A tryptophan is the most distinctive residue of this site on a STAS domain-containing protein from Idiomarinaceae, a largely helical surface faced here by the strands of a 90-residue minibinder. All structures and binding outcomes below are computed predictions, with nothing measured at the bench.

Target: MNSLQFDVQGDAVVVRGELDRDHVGQAWKEREQWLGSTGTLNIDLCAVEKVDSAGLALLIQVKAELQKQNRDLALRNVNTQLRQFAEVSGVTALLSLS

Starting binder: MLLVKRKKYSEEEFLRLVERVKEYLRRKGHEDSLIEIVELKDKEGRIIKAWTAFKPGPVVQIRYFRKGKEESYRVIYEGEDEELLEILLQ

The predicted pose of the binder on its target:
């Protein structure tokens, strides 16, 4: 249960499992495995089973890291729950979730 | 979940809050779970400074927002540590 995977598949990184407080810290430590070094990072959230505010925080940290590298973050298949967290947190424009 | 929103919150106040939380977490042995403050700019020109702590310690997020002269912050914390809550609610 309970694992979180950032699975590099073609032009996107597919996120599977629980994007939440119990798992995002480890994913952040291991980000070199999926962050890449050039171009837009496309993160596909279609297989995310659970998300909370810490999951949103991970995405913000990723965007900041990419911004340092002059790269963009593109999110695909964002669910309603994550959109609600972004609205409550005031970061919908930051993550291009309108 | 604790969500705190405050308007007219200066960057200096945000930095002091982050430092107080960092000192608390360091005292509790969670120094290595701290992430440096990151700065972002959204497409509408707003400046966002974000500080986050992830597990294994407490999970807490503190964000500062500025657009022109308008400044605010938000705190998100989903835990039951009363001492941390007192720090965050000041």

Each trial edits the incumbent, meaning the best design so far, and is judged against it.

Carrying p.Met1Glu/p.Ala50Gly/p.Phe54Tyr/p.Gln61Ile, the binder in the first trial is predicted to bind far worse than the start. Its Phe54, on strand 3, lies against target Val24, Gly25, Trp28, Ala57 and Leu58, and tyrosine loses the last three, perhaps because a hydroxyl suits this greasy patch poorly. On strand 4, binder residue 61 shifts from target Ala57 to Ser53. The blame could be shared, and the start remains the incumbent.

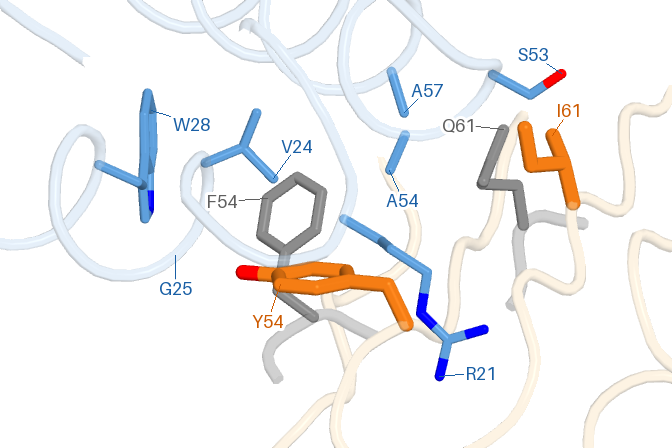
Edits p.Phe54Tyr/p.Gln61Ile near target Trp28 and Ala57, with old side chains gray, new ones orange and target residues blue. In every panel, a dashed line is a polar contact in that particular model; the text goes by what most predictions agree on, which may be fewer bonds.

The p.Glu39Asn/p.Ile48Leu/p.Phe54Met/p.Lys55Asn variant loses a great deal of predicted affinity. It cannot be placed reliably on the target, so its contacts are unknown. Plausibly it misses both the Phe54 ring and the charge that lets binder Lys55 form a salt bridge with target Asp22.

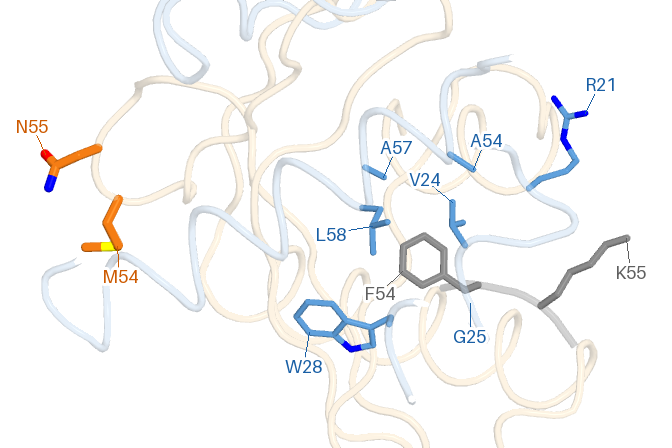
Edits p.Phe54Met/p.Lys55Asn, overlaid on the earlier design's pose, near target Arg21, Trp28 and Leu58.

Next is p.Ile35Thr/p.Arg46Asn/p.Gln61Tyr/p.Arg74Leu: a large predicted regression. Binder Arg46 on strand 3 and Arg74 on strand 5 hydrogen-bond to the target backbone at Gly90 and Val88 respectively, and both bonds disappear. Leucine's side chain has no donor, and asparagine is probably too short. Binder Tyr61 also trades target Ala57 for Ile60, so the arginines may be only part of the story.

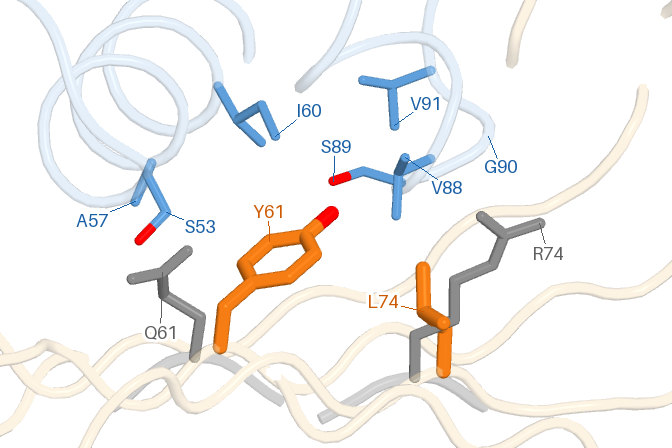
Edits p.Gln61Tyr/p.Arg74Leu near target Ala57, Ile60, Val88 and Ser89.

With p.Val4Ile/p.Arg63Leu, the binder is improved in predicted binding and becomes the incumbent. Arg63, on its strand 4, rests on target Ile60 and hydrogen-bonds to Ser89, whereas leucine only grazes those residues and Val91. Binder position 4 has no stable contact before or after. Elsewhere, binder Thr52 and Val59 settle onto target Ala57 and Ala54, although the Asp22 salt bridge goes. Removing a bulky charge beside hydrophobic residues may let the sheet sit better. Both edits carry forward.

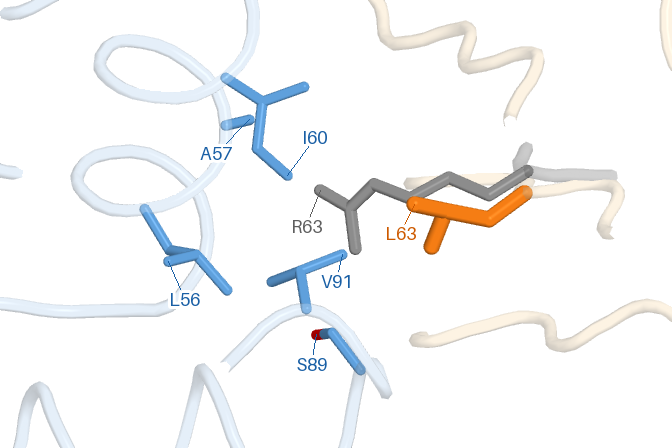
Edit p.Arg63Leu near target Ile60, Ser89 and Val91.

The p.Leu3Glu/p.Leu40Gln/p.Phe54Tyr/p.Val59Met variant suffers a large loss of modelled affinity. Binder Tyr54 now hydrogen-bonds to the backbone of target Ala57 and Leu58, but again lacks the Trp28 contact. On strand 2, Gln40 gives up target Ile60 and Lys63 while reaching Gln67, and on strand 1, Glu3 bonds to target Ser89. The new polar bonds apparently do not repay the lost packing.

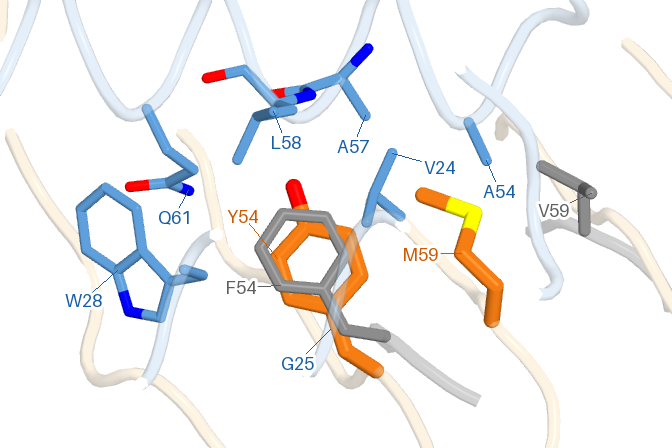
Edits p.Phe54Tyr/p.Val59Met near target Trp28, Ala54, Ala57 and Leu58.

For p.Leu40Asn/p.Glu44Tyr/p.Phe54Val/p.Lys55Gln, the prediction is a regression from the incumbent. Binder Asn40 stays in leucine's neighbourhood and bonds to the backbone of target Ile60 and Ala64. Binder Val54, however, leaves the Trp28 patch altogether for target Arg21 and Ala54. Valine is probably too small to span what the ring covers.

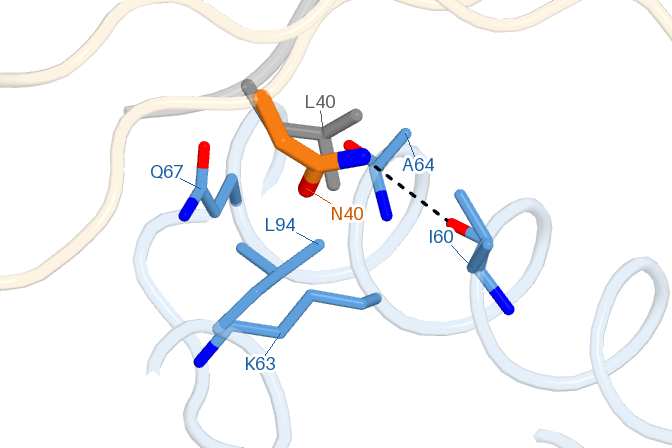
Edit p.Leu40Asn near target Ile60, Lys63, Ala64 and Leu94.

Carrying p.Leu2Ser/p.Lys43Ser, the binder is essentially unchanged in predicted binding, so the incumbent stays. Neither original residue, on strand 1 and in a loop respectively, holds the target steadily, and the serines merely brush target Ser53 and Ala93. Binder Ile4 takes over target Val88 from Met1 and Leu3, which suggests that this strand can rearrange cheaply.

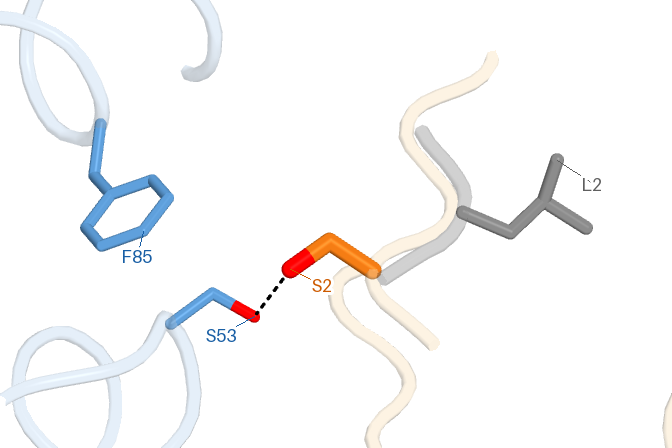
Edit p.Leu2Ser near target Ser53 and Phe85, with the old binder overlaid on the new pose.

The p.Lys43Pro/p.Leu63Arg/p.Phe65Met/p.Lys69Asp variant loses predicted affinity. With arginine back at binder position 63, the salt bridge to target Asp22 returns, while binder Thr52 and Val59 lift off target Ala57 and Ala54. That reverses the earlier shift and supports a preference for leucine. The test is imperfect, since Met65 on the same strand also loosens the contact with target Gly90.

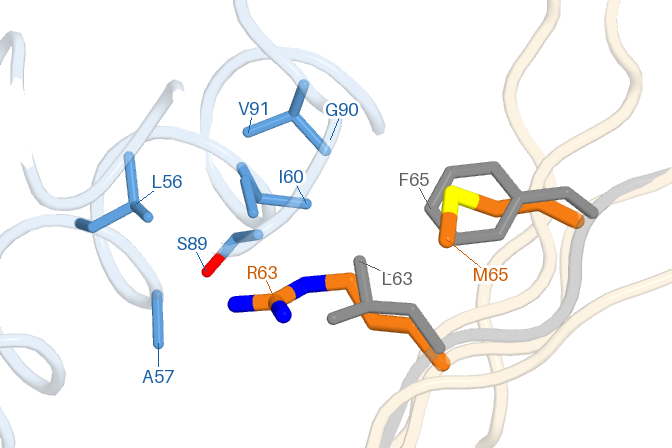
Edits p.Leu63Arg/p.Phe65Met near target Ile60, Ser89, Gly90 and Val91.

Then comes p.Leu40Phe/p.Lys43Tyr: probably a regression in computed binding. Binder Phe40 keeps target Lys63, Ala64 and Leu94 but exchanges Ile60 for Gln67, and the loop's Tyr43 only skims the target. A rigid ring may fit here less well than an aliphatic chain, though an uncertain result makes that a tentative reading.

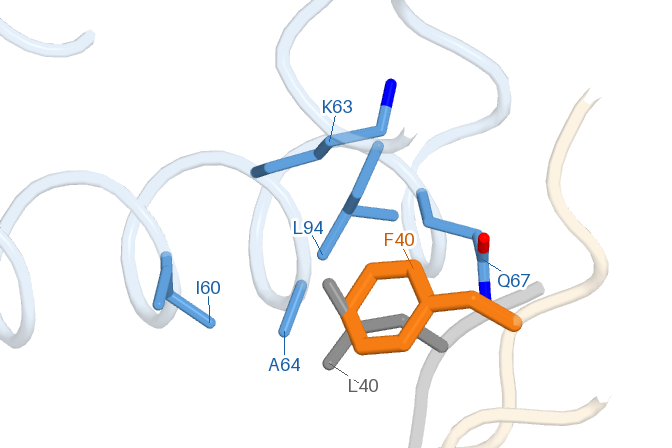
Edit p.Leu40Phe near target Ile60, Gln67 and Leu94.

With p.Ile48Val/p.Lys55Arg/p.Gln61Arg/p.Arg74His, the binder is severely impaired in predicted binding. Its shorter Val48, on strand 3, hardly reaches target Leu94. Binder His74 bonds to the backbone of target Ser89, but arginine's bonds to the Glu87 and Val88 backbone are gone. Binder Arg61 keeps glutamine's contacts and adds a bond to target Ser53, so lost reach at 48 and 74 is the more visible explanation, though not a proven one.

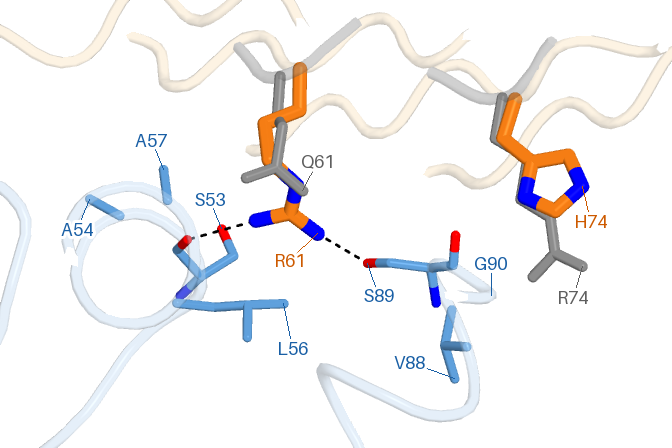
Edits p.Gln61Arg/p.Arg74His near target Ser53, Ala57, Val88 and Ser89.

The p.Lys43Thr/p.Arg46Trp/p.Phe54Tyr/p.Glu78Lys variant is expected to lose affinity. Binder Tyr54 once more misses target Trp28, and Trp46 drops the bond to target Gly90. On strand 5, binder Glu78 forms a salt bridge with target Arg21 and hydrogen-bonds to Ser53, while lysine finds no steady partner. Reversing the charge might look attractive beside target Asp52, but no such pairing appears.

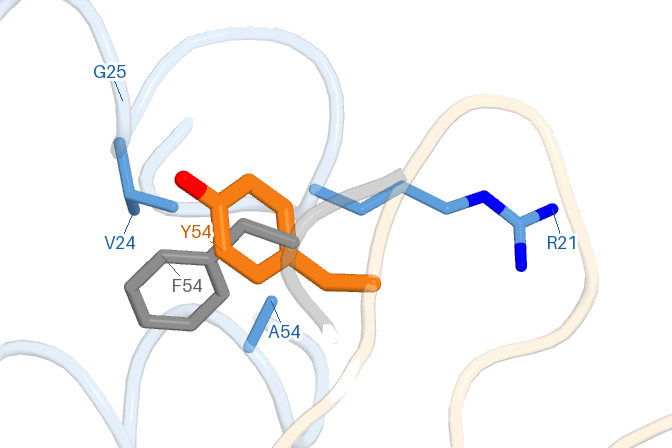
Edit p.Phe54Tyr near target Val24, Gly25 and Ala54, with the old binder overlaid on the new pose.

For p.Leu2Ser/p.Glu36Asp/p.Leu40Met/p.Pro58Phe, the prediction is an improvement, and all four edits pass into the new incumbent. Binder Met40 touches the same target residues as leucine: Ile60, Lys63, Ala64 and Leu94. Binder Ser2 and Asp36 make no lasting contact, and Phe58 only grazes target Arg21. Elsewhere, binder Ile35 gains target Trp28, and Thr52 swaps target Ala57 for a hydrogen bond to target Gln61. Flexible methionine may ease the fit, but the contacts do not single out a cause.

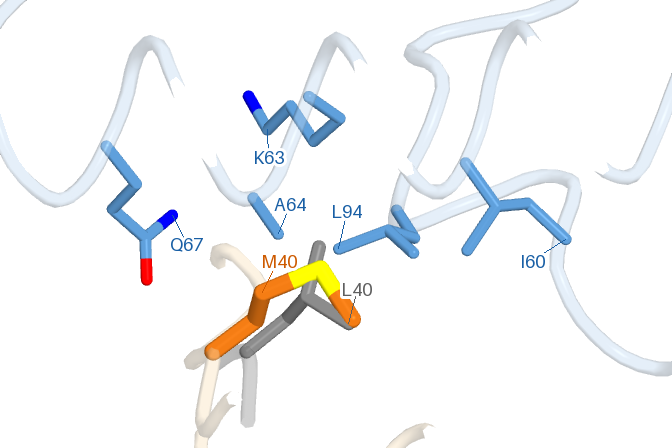
Edit p.Leu40Met near target Ile60, Lys63, Ala64 and Leu94.

Carrying p.Lys43Ser/p.Glu80Asp, the binder is about level with the incumbent in modelled binding, and neither edit is kept. Both sit in loops. Position 43 remains marginal, and Asp80 preserves the salt bridge to target Arg21, suggesting that charge matters more than length there.

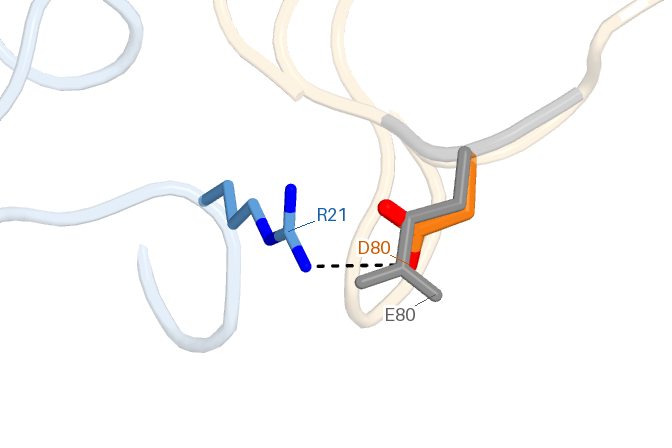
Edit p.Glu80Asp beside target Arg21.

The p.Ile4Thr/p.Glu39Leu/p.Lys55Asn/p.Glu78Asp variant roughly keeps its predicted affinity, leaving the incumbent in place. Binder Asp78 retains the hydrogen bonds to target Ser53 and forms a salt bridge with Arg21, so the shorter acid seems adequate. Binder Thr4 eases off target Val88, while binder positions 39 and 55 stay at the fringe.

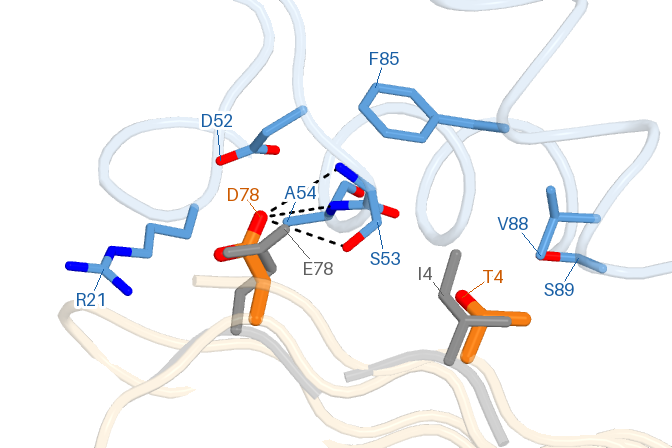
Edits p.Glu78Asp/p.Ile4Thr near target Arg21, Asp52, Ser53 and Val88.

Next, p.Ile35Val/p.Glu80Asp: no appreciable predicted change, so no new incumbent. The binder's loop residue 35 draws back from target Trp28 and Gln61 when shortened to valine, and Asp80 again pairs with target Arg21. Close packing by Ile35 therefore looks dispensable.

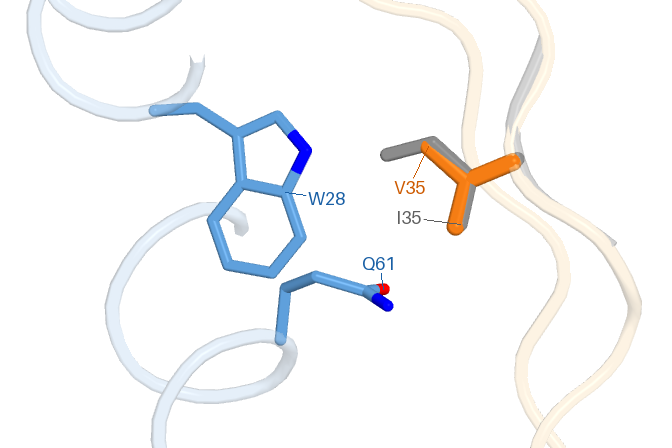
Edit p.Ile35Val near target Trp28 and Gln61.

With p.Lys41Tyr/p.Gln61Asn/p.Ile76Met/p.Glu78Ile, the binder is impaired in predicted binding. Its Ile78 covers the same surface as glutamate but cannot make the side-chain hydrogen bonds to target Ser53. Binder Asn61, a carbon shorter than glutamine, loses target Ile60 and the bond to the Ala57 backbone. Either loss could matter. Binder Met76 adds contact with target Ala57, and Tyr41 keeps the bond to target Gln67, which uses the binder's backbone.

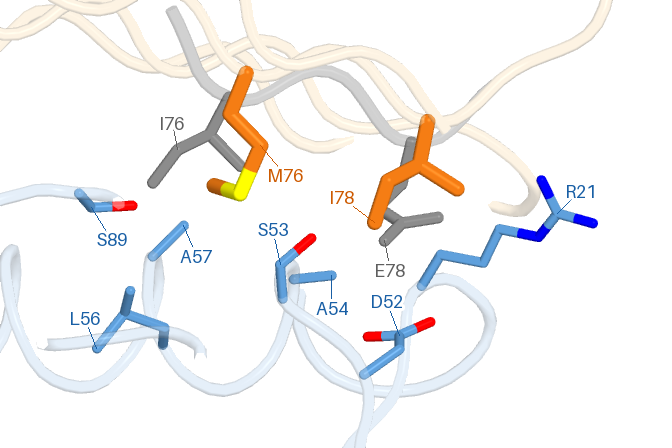
Edits p.Glu78Ile/p.Ile76Met near target Arg21, Ser53 and Ala57.

The best design overall comes from the twelfth trial and carries p.Leu2Ser/p.Val4Ile/p.Glu36Asp/p.Leu40Met/p.Pro58Phe/p.Arg63Leu. It is predicted to bind far better than the start, with a confidently modelled interface.

Final binder: MSLIKRKKYSEEEFLRLVERVKEYLRRKGHEDSLIDIVEMKDKEGRIIKAWTAFKPGFVVQILYFRKGKEESYRVIYEGEDEELLEILLQ

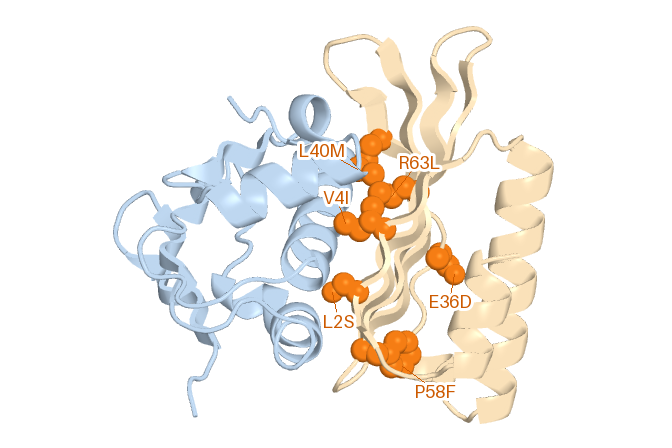
The whole final complex, with the target pale blue, the binder pale orange and side chains that differ from the start as orange spheres.

Because the edits come in groups, what this target wants at each position is an inference. The predictions favor phenylalanine at binder position 54, against target Val24, Gly25, Trp28 and Leu58. They favor methionine or leucine at 40 and isoleucine at 48 around target Leu94, and leucine at 63 beside target Ile60.

Around that hydrophobic packing, they favor polar side chains that reach the target's backbone: glutamine at binder position 61 for Ala57, and arginines at 46 and 74 for Gly90 and Val88. Acids at binder positions 78 and 80 suit target Ser53 and Arg21, with either glutamate or aspartate serving. Binder positions 2, 35 and 43 appear to tolerate smaller residues.

The changes to avoid, going by the designs predicted to bind worse, are replacing the binder's Phe54 (even with tyrosine), restoring arginine at 63, putting an amide or probably a ring at 40, replacing its Gln61 or either backbone-bonding arginine, and removing the acid at 78.